Substitutions in a nanobody against a DUF551 domain-containing protein

The surface covered on the target, a DUF551 domain-containing protein, was made of short helical stretches, strands and a loop, with hydrophobic, polar and charged side chains close together. Every structure and every effect on binding here was a computed judgment of a modelled interface, not a measurement.

Target sequence: MELNKYQVAFDALYDEDEMYKLAKGFSFDDDYTSEYDYEKAKEYCKSTMQGLIDKYAWIPVEERLPEKEGYYISGDYLVTLKYDILNMSVVQCARITPDERWMRMTPNGEIDVTNEVIAWMSLPEAYGGE

Starting nanobody: QVQLAESGGGLVQAGGSLRLSCAASGRSVTINTAGWFRQAPGKERDFVAGIVWDDGDTYYADSVKGRFTITRDNYKNTLYLQMDSLKPEDTAVYYCKGDVYDYDDGTDDEVWGQGTLVTVSS

Co-folded model of the target and the binder:
């Protein structure tokens, strides 16, 4: 987990001195930090915070889907499957295809659960051996 | 119309066991995602156990985990609830509910059974 990059982005969004330090890191000129360098730093902060949201918050499928990896089925995501008939929701793992179908991999084959998936998030990393 | 019918209810002493069955009426039907619910006198109908159509994943209410087992026989299109270590608080009318698919007309409907009474005496 890269907690340090999230702290850097958070600090820069709320502290002009920290934003300056971040923007300077994008500069090619040791003595000069341009408006373009600040825009790159802001883009970095937004992308970094979006990555945190994607990793640690449920994202409704109506809002957005995971980024496609060309022609390949994705790796695993956590998904919320809603079973209205049971009046329940459950968490499972699923993969998404390039044509936006959510697939569960079972011992008996692939099962299309697209209609049951209401939200997704990235798998958390394994606990770091503490 | 397709109907679900529960059977196997009755009177049993605490610590005893019962097995409930839920069968779909009709030819060429299947019970997909389905479950058992129960309603005690003066209470709302509560979820008890469920089974999902895809790989048969099962889910249980906390109050019945380790005591009740839901199963489904795909050939008989029958849903079962094995109830062990019964307690007086398990006394209720038990209902099955399922997503019943009819191969003859391609429709699927959410169907409730009419219920079967389980009474657990102390």
């Amino acid at each position: 987990m890269e907690l340090n990059k999230y702290q850097v982005a958070f600090d820069a969004l709320y502290d002009e001195d920290e934003m300056y330090k971040l923007a300077k890191g994008f500069s090619f000129d040791d003595d000069y930090t341009s408006e373009y360098d600040y825009e790159k730093a802001k883009e970095y902060c937004k992308s970094t915070m979006q990555g945190l949201i994607d990793k640690y918050a449920w994202i409704p499928v109506e809002e957005r889907l995971p980024e496609k990896e060309g022609y390949y089925i994705s790796g695993d995501y956590l998904v919320t499957l809603k079973y209205d008939i049971l009046n329940m929701s459950v968490v499972q793992c699923a993969r998404i295809t390039p044509d936006e179908r959510w697939m569960r991999m079972t011992p008996n084959g692939e099962i299309d659960v697209t209609n049951e998936v209401i939200a997704w998030m990235s798998l958390p990393e394994a606990y770091g051996g503490e | 119309q397709v109907q679900l019918a529960e059977s196997g209810g009755g009177l049993v002493q605490a610590g005893g066991s019962l097995r409930l069955s839920c069968a779909a009426s009709g030819r060429s039907v299947t019970i997909n995602t389905a479950g058992w619910f129960r309603q005690a006198p003066g209470k709302e109908r509560d979820f008890v156990a469920g089974i999902v159509w895809d790989d048969g994943d099962t889910y249980y209410a906390d109050s019945v985990k380790g005591r009740f087992t839901i199963t489904r026989d795909n050939y008989k299109n029958t849903l079962y609830l094995q109830m062990d270590s019964l307690k007086p608080e398990d006394t209720a009318v038990y209902y099955c509910k399922g997503d019943v698919y009819d191969y003859d007309d391609g429709t699927d409907d959410e169907v409730w059974g009419q219920g079967t009474l389980v009474t657990v005496s102390s």

Numbering is sequential along each chain and follows no antibody scheme. All substitutions were in the binder.

The first candidate, p.Thr33Val + p.Asp99Leu + p.Tyr103Phe, altered CDR1 and CDR3 of a starting design that had no reliable pose to read contacts from. With these in place, the target was predicted to be engaged better, and this became the running best. Val33 rested against target Tyr83, Ile85 and Leu86, Leu99 against target Tyr83 and Glu116, and Phe103 against target Asn108, Gly109 and Ile111. Shedding polar groups probably suited these largely hydrophobic patches, though the credit was shared.

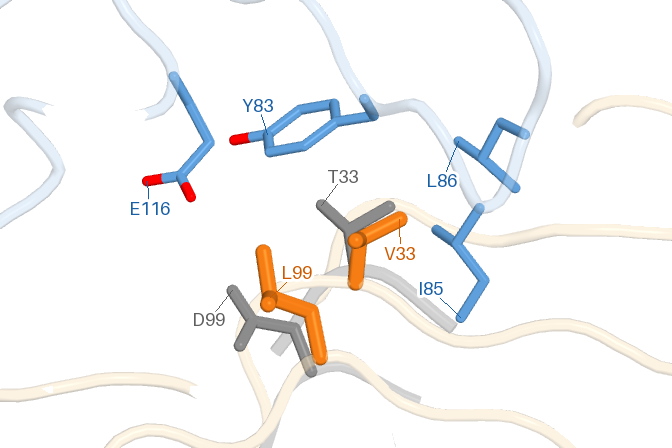
Substitutions p.Thr33Val + p.Asp99Leu on the new pose, with old side chains gray, new ones orange, and target Tyr83, Ile85, Leu86 and Glu116 blue. Here and below, any dashes link polar atoms that lie close in one sampled model; the description keeps to bonds found in a majority of the models.

In p.Gly50Arg + p.Asp54Asn, the glycine had grazed target Leu86 and the aspartate had formed a salt bridge with target Arg104. What the pair produced was far weaker predicted binding, with no dependable pose. Asparagine lacks the charge for that bridge, and arginine may have been too large for the glycine's space.

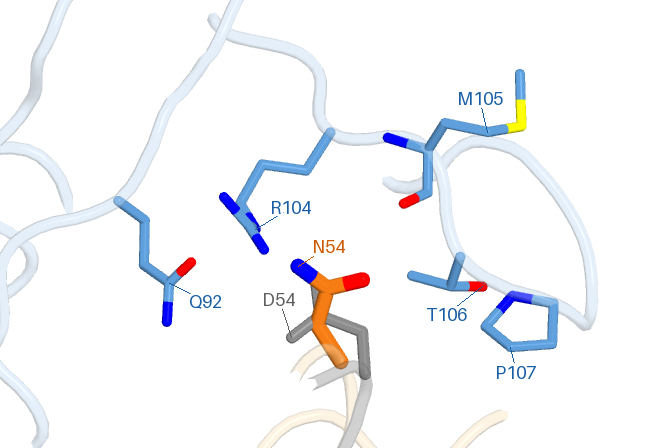
Substitution p.Asp54Asn, overlaid on the earlier pose near target Arg104 and Pro107.

Next, p.Asn32Ser + p.Asp57Asn + p.Leu99Gly changed all three loops. Asn32 had hydrogen-bonded to target Tyr83 and touched target Ile111, Asp57 had no regular partner, and Leu99 had met target Tyr83 and Glu116. Were the binder to take these on, the expected result would be a loss of binding. The pose moved, leaving Ser32 without a steady contact and the other two only skimming the target. Smaller side chains around target Tyr83 plausibly loosened the fit.

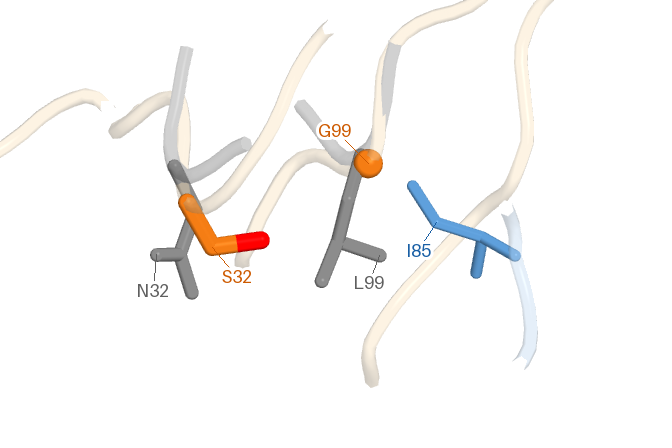
Substitutions p.Asn32Ser + p.Leu99Gly on the new pose, with target Ile85.

Candidate p.Val33Thr + p.Asp54Tyr replaced the valine on target Tyr83, Ile85 and Leu86 and the partner of target Arg104. So changed, the binder was predicted to engage the target far worse than the running best and could not be placed reliably. A hydroxyl in the hydrophobic patch, the missing charge, or both could have been responsible.

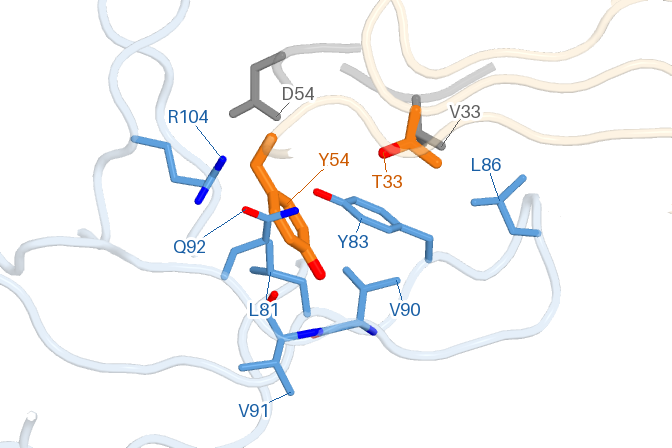
Substitutions p.Val33Thr + p.Asp54Tyr, overlaid on the earlier pose near target Tyr83, Leu86 and Arg104.

Before p.Asn32Gln + p.Val100Ile, Asn32 had contacted target Tyr83 and Ile111, while Val100 had no steady contact. The pair produced tighter predicted binding and was carried forward. Gln32 kept only target Ile111, Ile100 found no partner, and binder Asp108 gained a hydrogen bond to target Asn115. That bond may have helped, but the substituted residues' own contacts did not explain the gain.

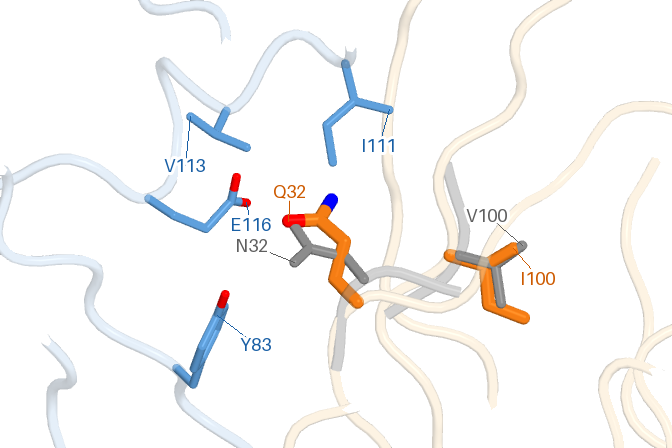
Substitutions p.Asn32Gln + p.Val100Ile with target Tyr83, Ile111 and Glu116.

For p.Ile51Arg + p.Asp54Gly, the old contacts were a light touch on target Leu86 and the bridge to target Arg104. Adopting both would mean a predicted loss of binding. Arg51 brushed the same leucine, while Gly54 hardly reached target Arg104 and Pro107. The lost bridge was a likely cause, although the bond to target Asn115 also disappeared.

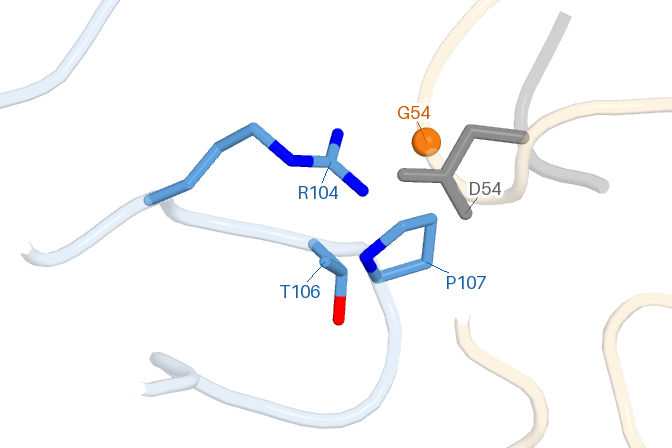
Substitution p.Asp54Gly with target Arg104, Thr106 and Pro107.

In p.Gln32Leu + p.Asp54Trp + p.Phe103Ser, Gln32 and Phe103 had both leaned on target Ile111, and Asp54 had paired with target Arg104. With all three in place, modelled engagement was far worse. Trp54 lay on target Thr106, Asn108 and Ile111, but Leu32 made only glancing contacts and Ser103 none that lasted. Binder Asp55 took over the bridge, so a replacement ion pair apparently could not offset the other changes.

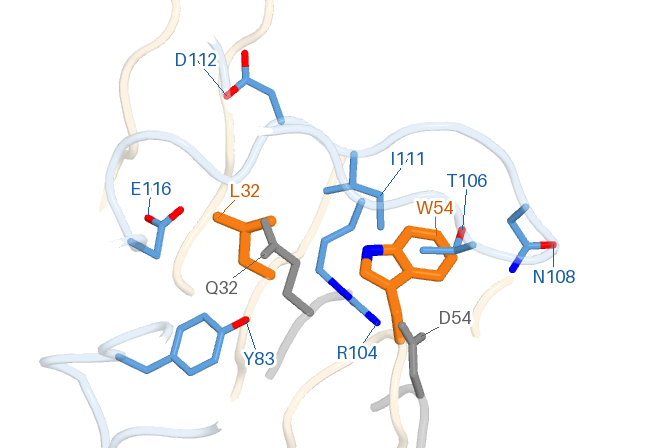
Substitutions p.Gln32Leu + p.Asp54Trp with target Tyr83, Arg104 and Ile111.

Candidate p.Thr30Asp + p.Val33Ile changed a threonine hydrogen-bonded to target Asn108 and the valine on target Tyr83, Ile85 and Leu86. What came out was much weaker predicted binding and no trustworthy pose. Isoleucine's extra carbon may have overfilled a snug site, or the new charge may have been poorly tolerated by the target loop.

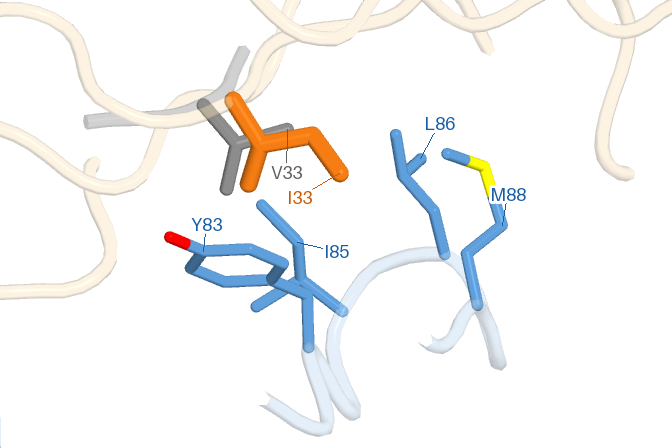
Substitution p.Val33Ile with target Tyr83, Ile85, Leu86 and Met88.

With p.Val52Glu + p.Gly106Asp, acids replaced residues that had only brushed target Leu86 and Asp112, respectively. Were the binder to adopt them, binding would be expected to drop. Glu52 reached target Val90 and bridged to target Arg104, while Asp106 had no steady partner. Binder Tyr59 left target Leu86 and the bond to target Asn115 broke, losses that perhaps outweighed the new bridge.

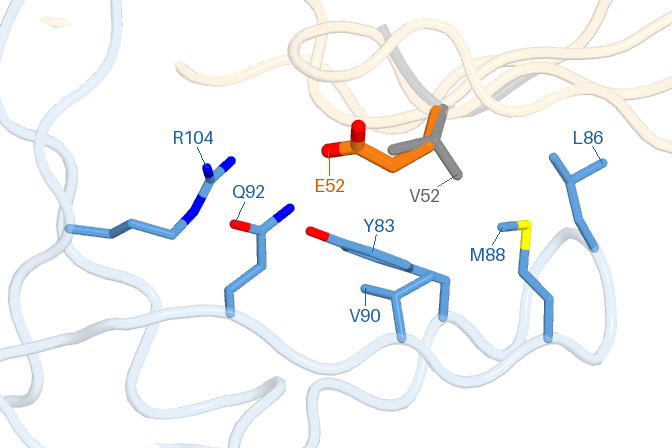
Substitution p.Val52Glu with target Leu86, Val90 and Arg104.

Then came p.Gln32Ser + p.Val33Thr + p.Asp108Ser, at residues that had contacted target Ile111, the patch around target Tyr83, and target Asn115, respectively. The target was engaged far worse in the prediction, and no convincing pose emerged. Threonine at binder position 33 again coincided with an uncertain pose, but either serine could have contributed.

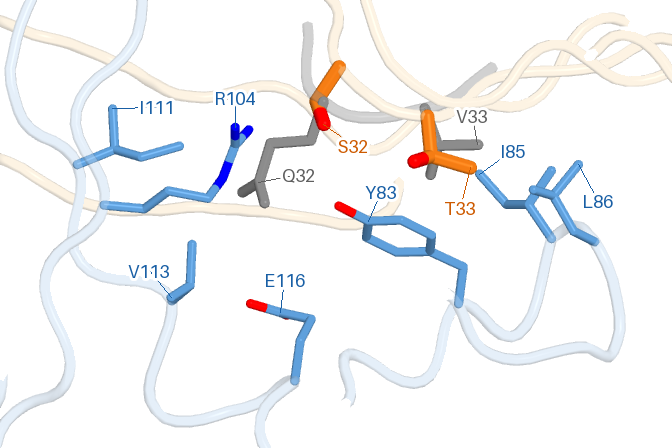
Substitutions p.Gln32Ser + p.Val33Thr, overlaid on the earlier pose near target Tyr83, Leu86 and Ile111.

Before p.Asp55Gln + p.Asp108Glu, Asp55 had grazed target Gln92, and Asp108 had bonded to target Asn115 near the like charge of target Glu116. These produced essentially unaltered predicted binding and were not kept. Glu108 preserved both the bond and the nearby like charge. Gln55 met target Val90 and Gln92 and bonded to the backbone of target Val91, gains possibly cancelled by lost packing on target Ile85 and Leu86.

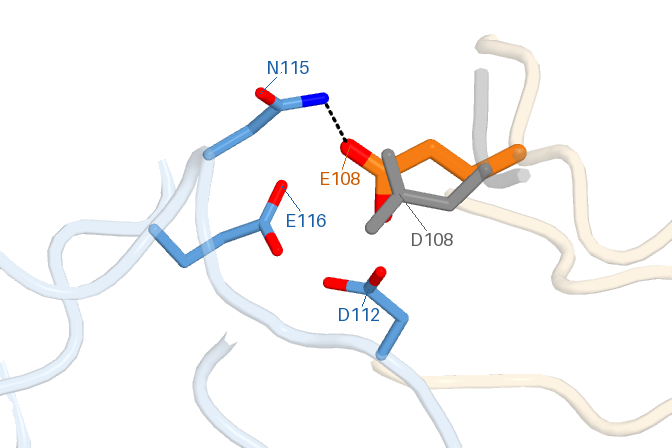
Substitution p.Asp108Glu with target Asp112, Asn115 and Glu116.

Candidate p.Val52Ile + p.Asp55Ser changed residues in faint contact with target Leu86 and Gln92, respectively. Taking it on brought a predicted improvement in binding, and it became the running best. Ile52 settled against target Tyr83 and Leu86, whereas Ser55 had no lasting contact. Fuller hydrophobic packing was a plausible reason, though removing the acid may also have mattered.

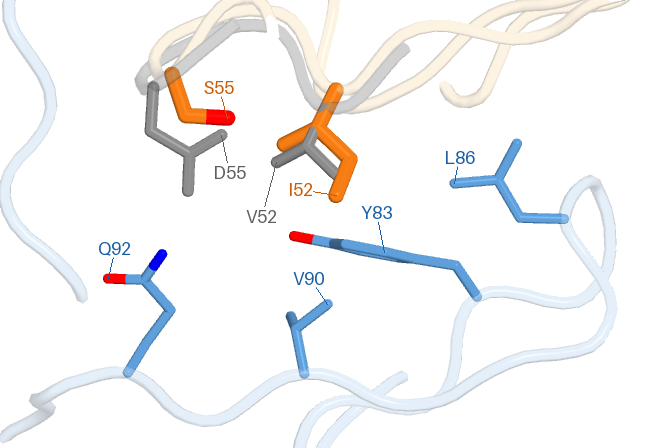
Substitutions p.Val52Ile + p.Asp55Ser with target Tyr83, Leu86 and Gln92.

In p.Ile52Trp + p.Tyr59Val + p.Asp108His, Ile52 had covered target Tyr83 and Leu86, Tyr59 had covered target Leu86 and Met88, and Asp108 had bonded to target Asn115. With these in place, predicted engagement fell far below the running best. Trp52 met target Tyr83, Met88 and Val90, Val59 kept only target Met88, and His108 bonded to the backbone of target Asp112. Both CDR2 positions had let go of target Leu86, which probably hurt.

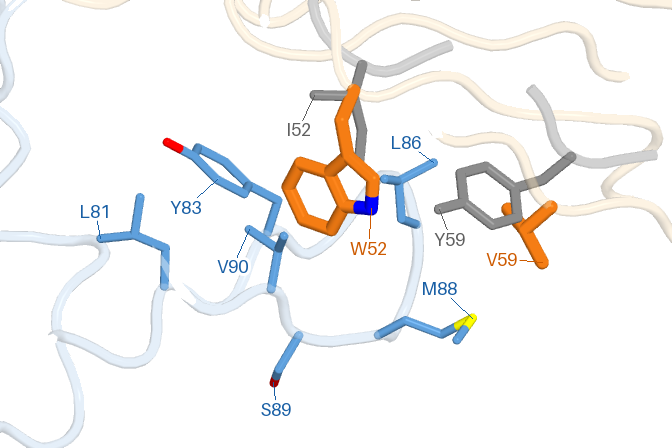
Substitutions p.Ile52Trp + p.Tyr59Val with target Tyr83, Leu86, Met88 and Val90.

Candidate p.Asp54Gly + p.Tyr101Thr removed the bridge to target Arg104 and a ring lying on target Ile111 and Asp112. It produced far weaker computed binding, without a reliable pose. The earlier candidate with Gly54 had suffered less, hinting that the ring mattered too, although the backgrounds differed.

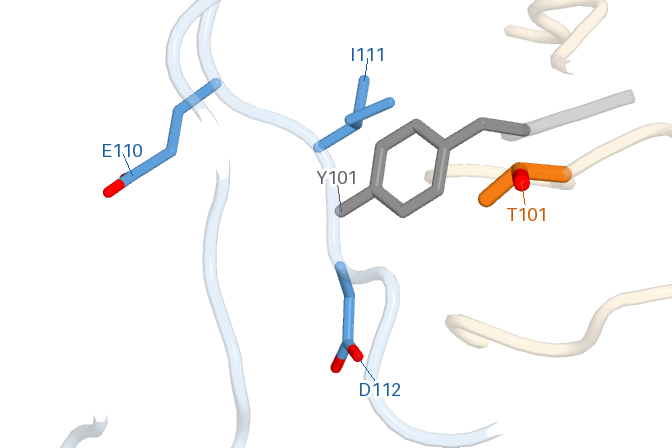
Substitution p.Tyr101Thr with target Glu110, Ile111 and Asp112.

Ahead of p.Thr30Val + p.Leu99Phe, Thr30 had hydrogen-bonded to target Asn108 and Leu99 had touched target Tyr83 and Glu116. Were the binder to accept both, it would be predicted to lose some binding. Val30 lost the bond but added target Ile111, and Phe99 added target Ile85. Binder Ile52 came off target Tyr83 and Leu86, so the larger ring may have disturbed neighbouring packing.

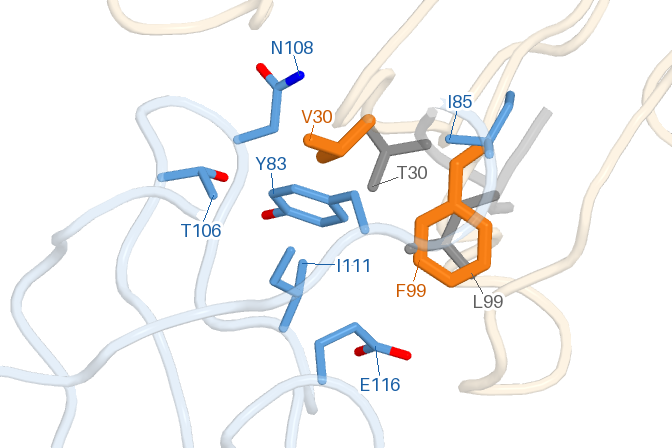
Substitutions p.Thr30Val + p.Leu99Phe with target Tyr83, Ile85 and Asn108.

For p.Ile52Glu + p.Tyr101Val, the isoleucine had sat on target Tyr83 and Leu86, and the tyrosine on target Ile111 and Asp112. With this pair, modelled engagement was far worse. Glu52 bridged to target Arg104 and bonded to target Gln92, while Val101 retained only target Ile111. Once more, new polar contacts seemed a poor trade for lost packing.

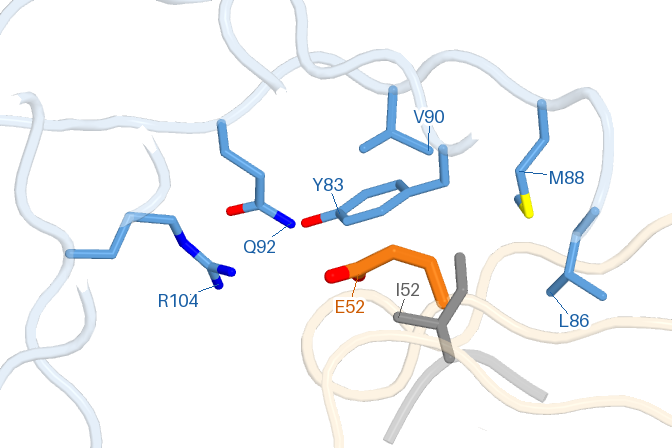
Substitution p.Ile52Glu with target Val90, Gln92 and Arg104.

Candidate p.Lys97Tyr + p.Tyr101Phe replaced a lysine against target Ile85 and the tyrosine on target Ile111 and Asp112. What it produced was weaker predicted binding. Both new residues kept those contacts, and Tyr97 added target Leu86. However, binder Val33 lost target Ile85, and binder Ile52 and Tyr59 lost target Leu86, suggesting that the added ring displaced them.

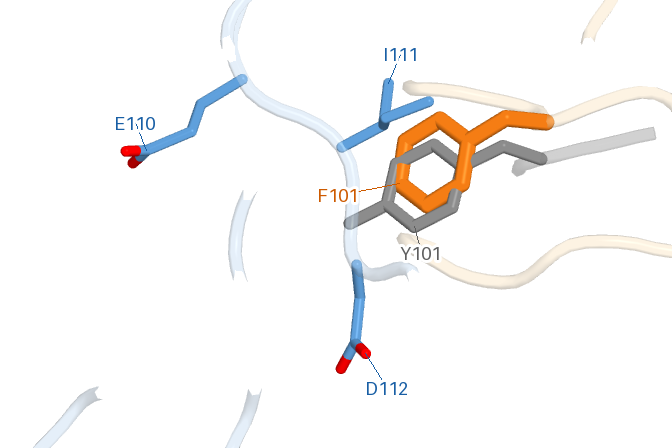
Substitution p.Tyr101Phe with target Glu110, Ile111 and Asp112.

In p.Asp54Arg + p.Phe103Leu, Asp54 had engaged target Arg104 and Pro107, and Phe103 had rested on target Gly109 and Ile111. Taking these on would bring a large predicted loss of binding. The pose shifted, Arg54 only skimmed target Asn108 and Ile111, and Leu103 had no steady contact. Repulsion from target Arg104 plausibly contributed, even though binder Asp57 picked up the bridge.

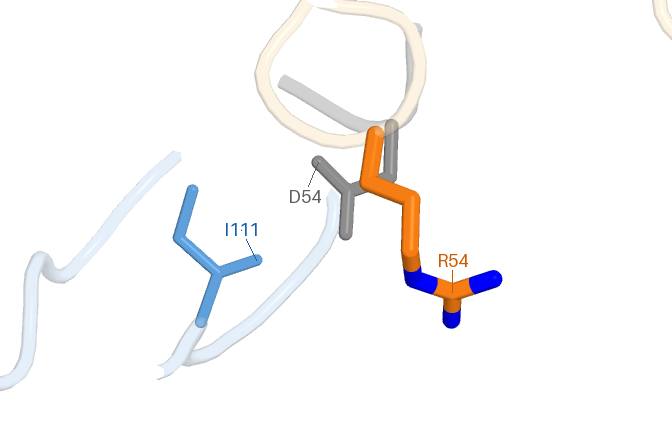
Substitution p.Asp54Arg on the new pose, with target Ile111.

The best design overall carried p.Asn32Gln + p.Thr33Val + p.Val52Ile + p.Asp55Ser + p.Asp99Leu + p.Val100Ile + p.Tyr103Phe. It was predicted to bind far better than the start, with moderate confidence in its interface.

Final nanobody: QVQLAESGGGLVQAGGSLRLSCAASGRSVTIQVAGWFRQAPGKERDFVAGIIWDSGDTYYADSVKGRFTITRDNYKNTLYLQMDSLKPEDTAVYYCKGLIYDFDDGTDDEVWGQGTLVTVSS

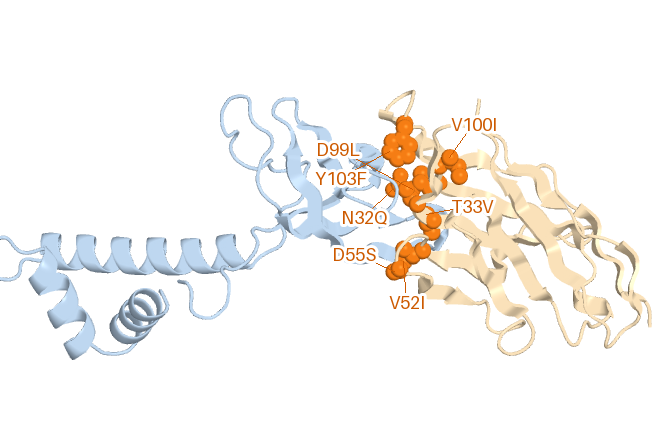
The final complex, with the target pale blue, the binder pale orange, and side chains that differ from the start as orange spheres.

Since no substitution was tested alone, preferences at single positions remained inferences. The predictions favored medium-sized aliphatic residues, binder Val33, Ile52 and Leu99, on the patch formed by target Tyr83, Ile85 and Leu86, supported by binder Phe37, Phe47, Tyr59 and Lys97. Around target Ile111 they favored binder Gln32 and the rings of Tyr101 and Phe103. The preferred polar anchors were binder Asp54 paired with target Arg104, binder Thr30 bonded to target Asn108, and an acid at binder position 108 bonded to target Asn115. The predictions argued against replacing Asp54, trimming the CDR3 rings, adding bulky aromatics or polar groups at the hydrophobic patch, and giving up established packing for a new salt bridge.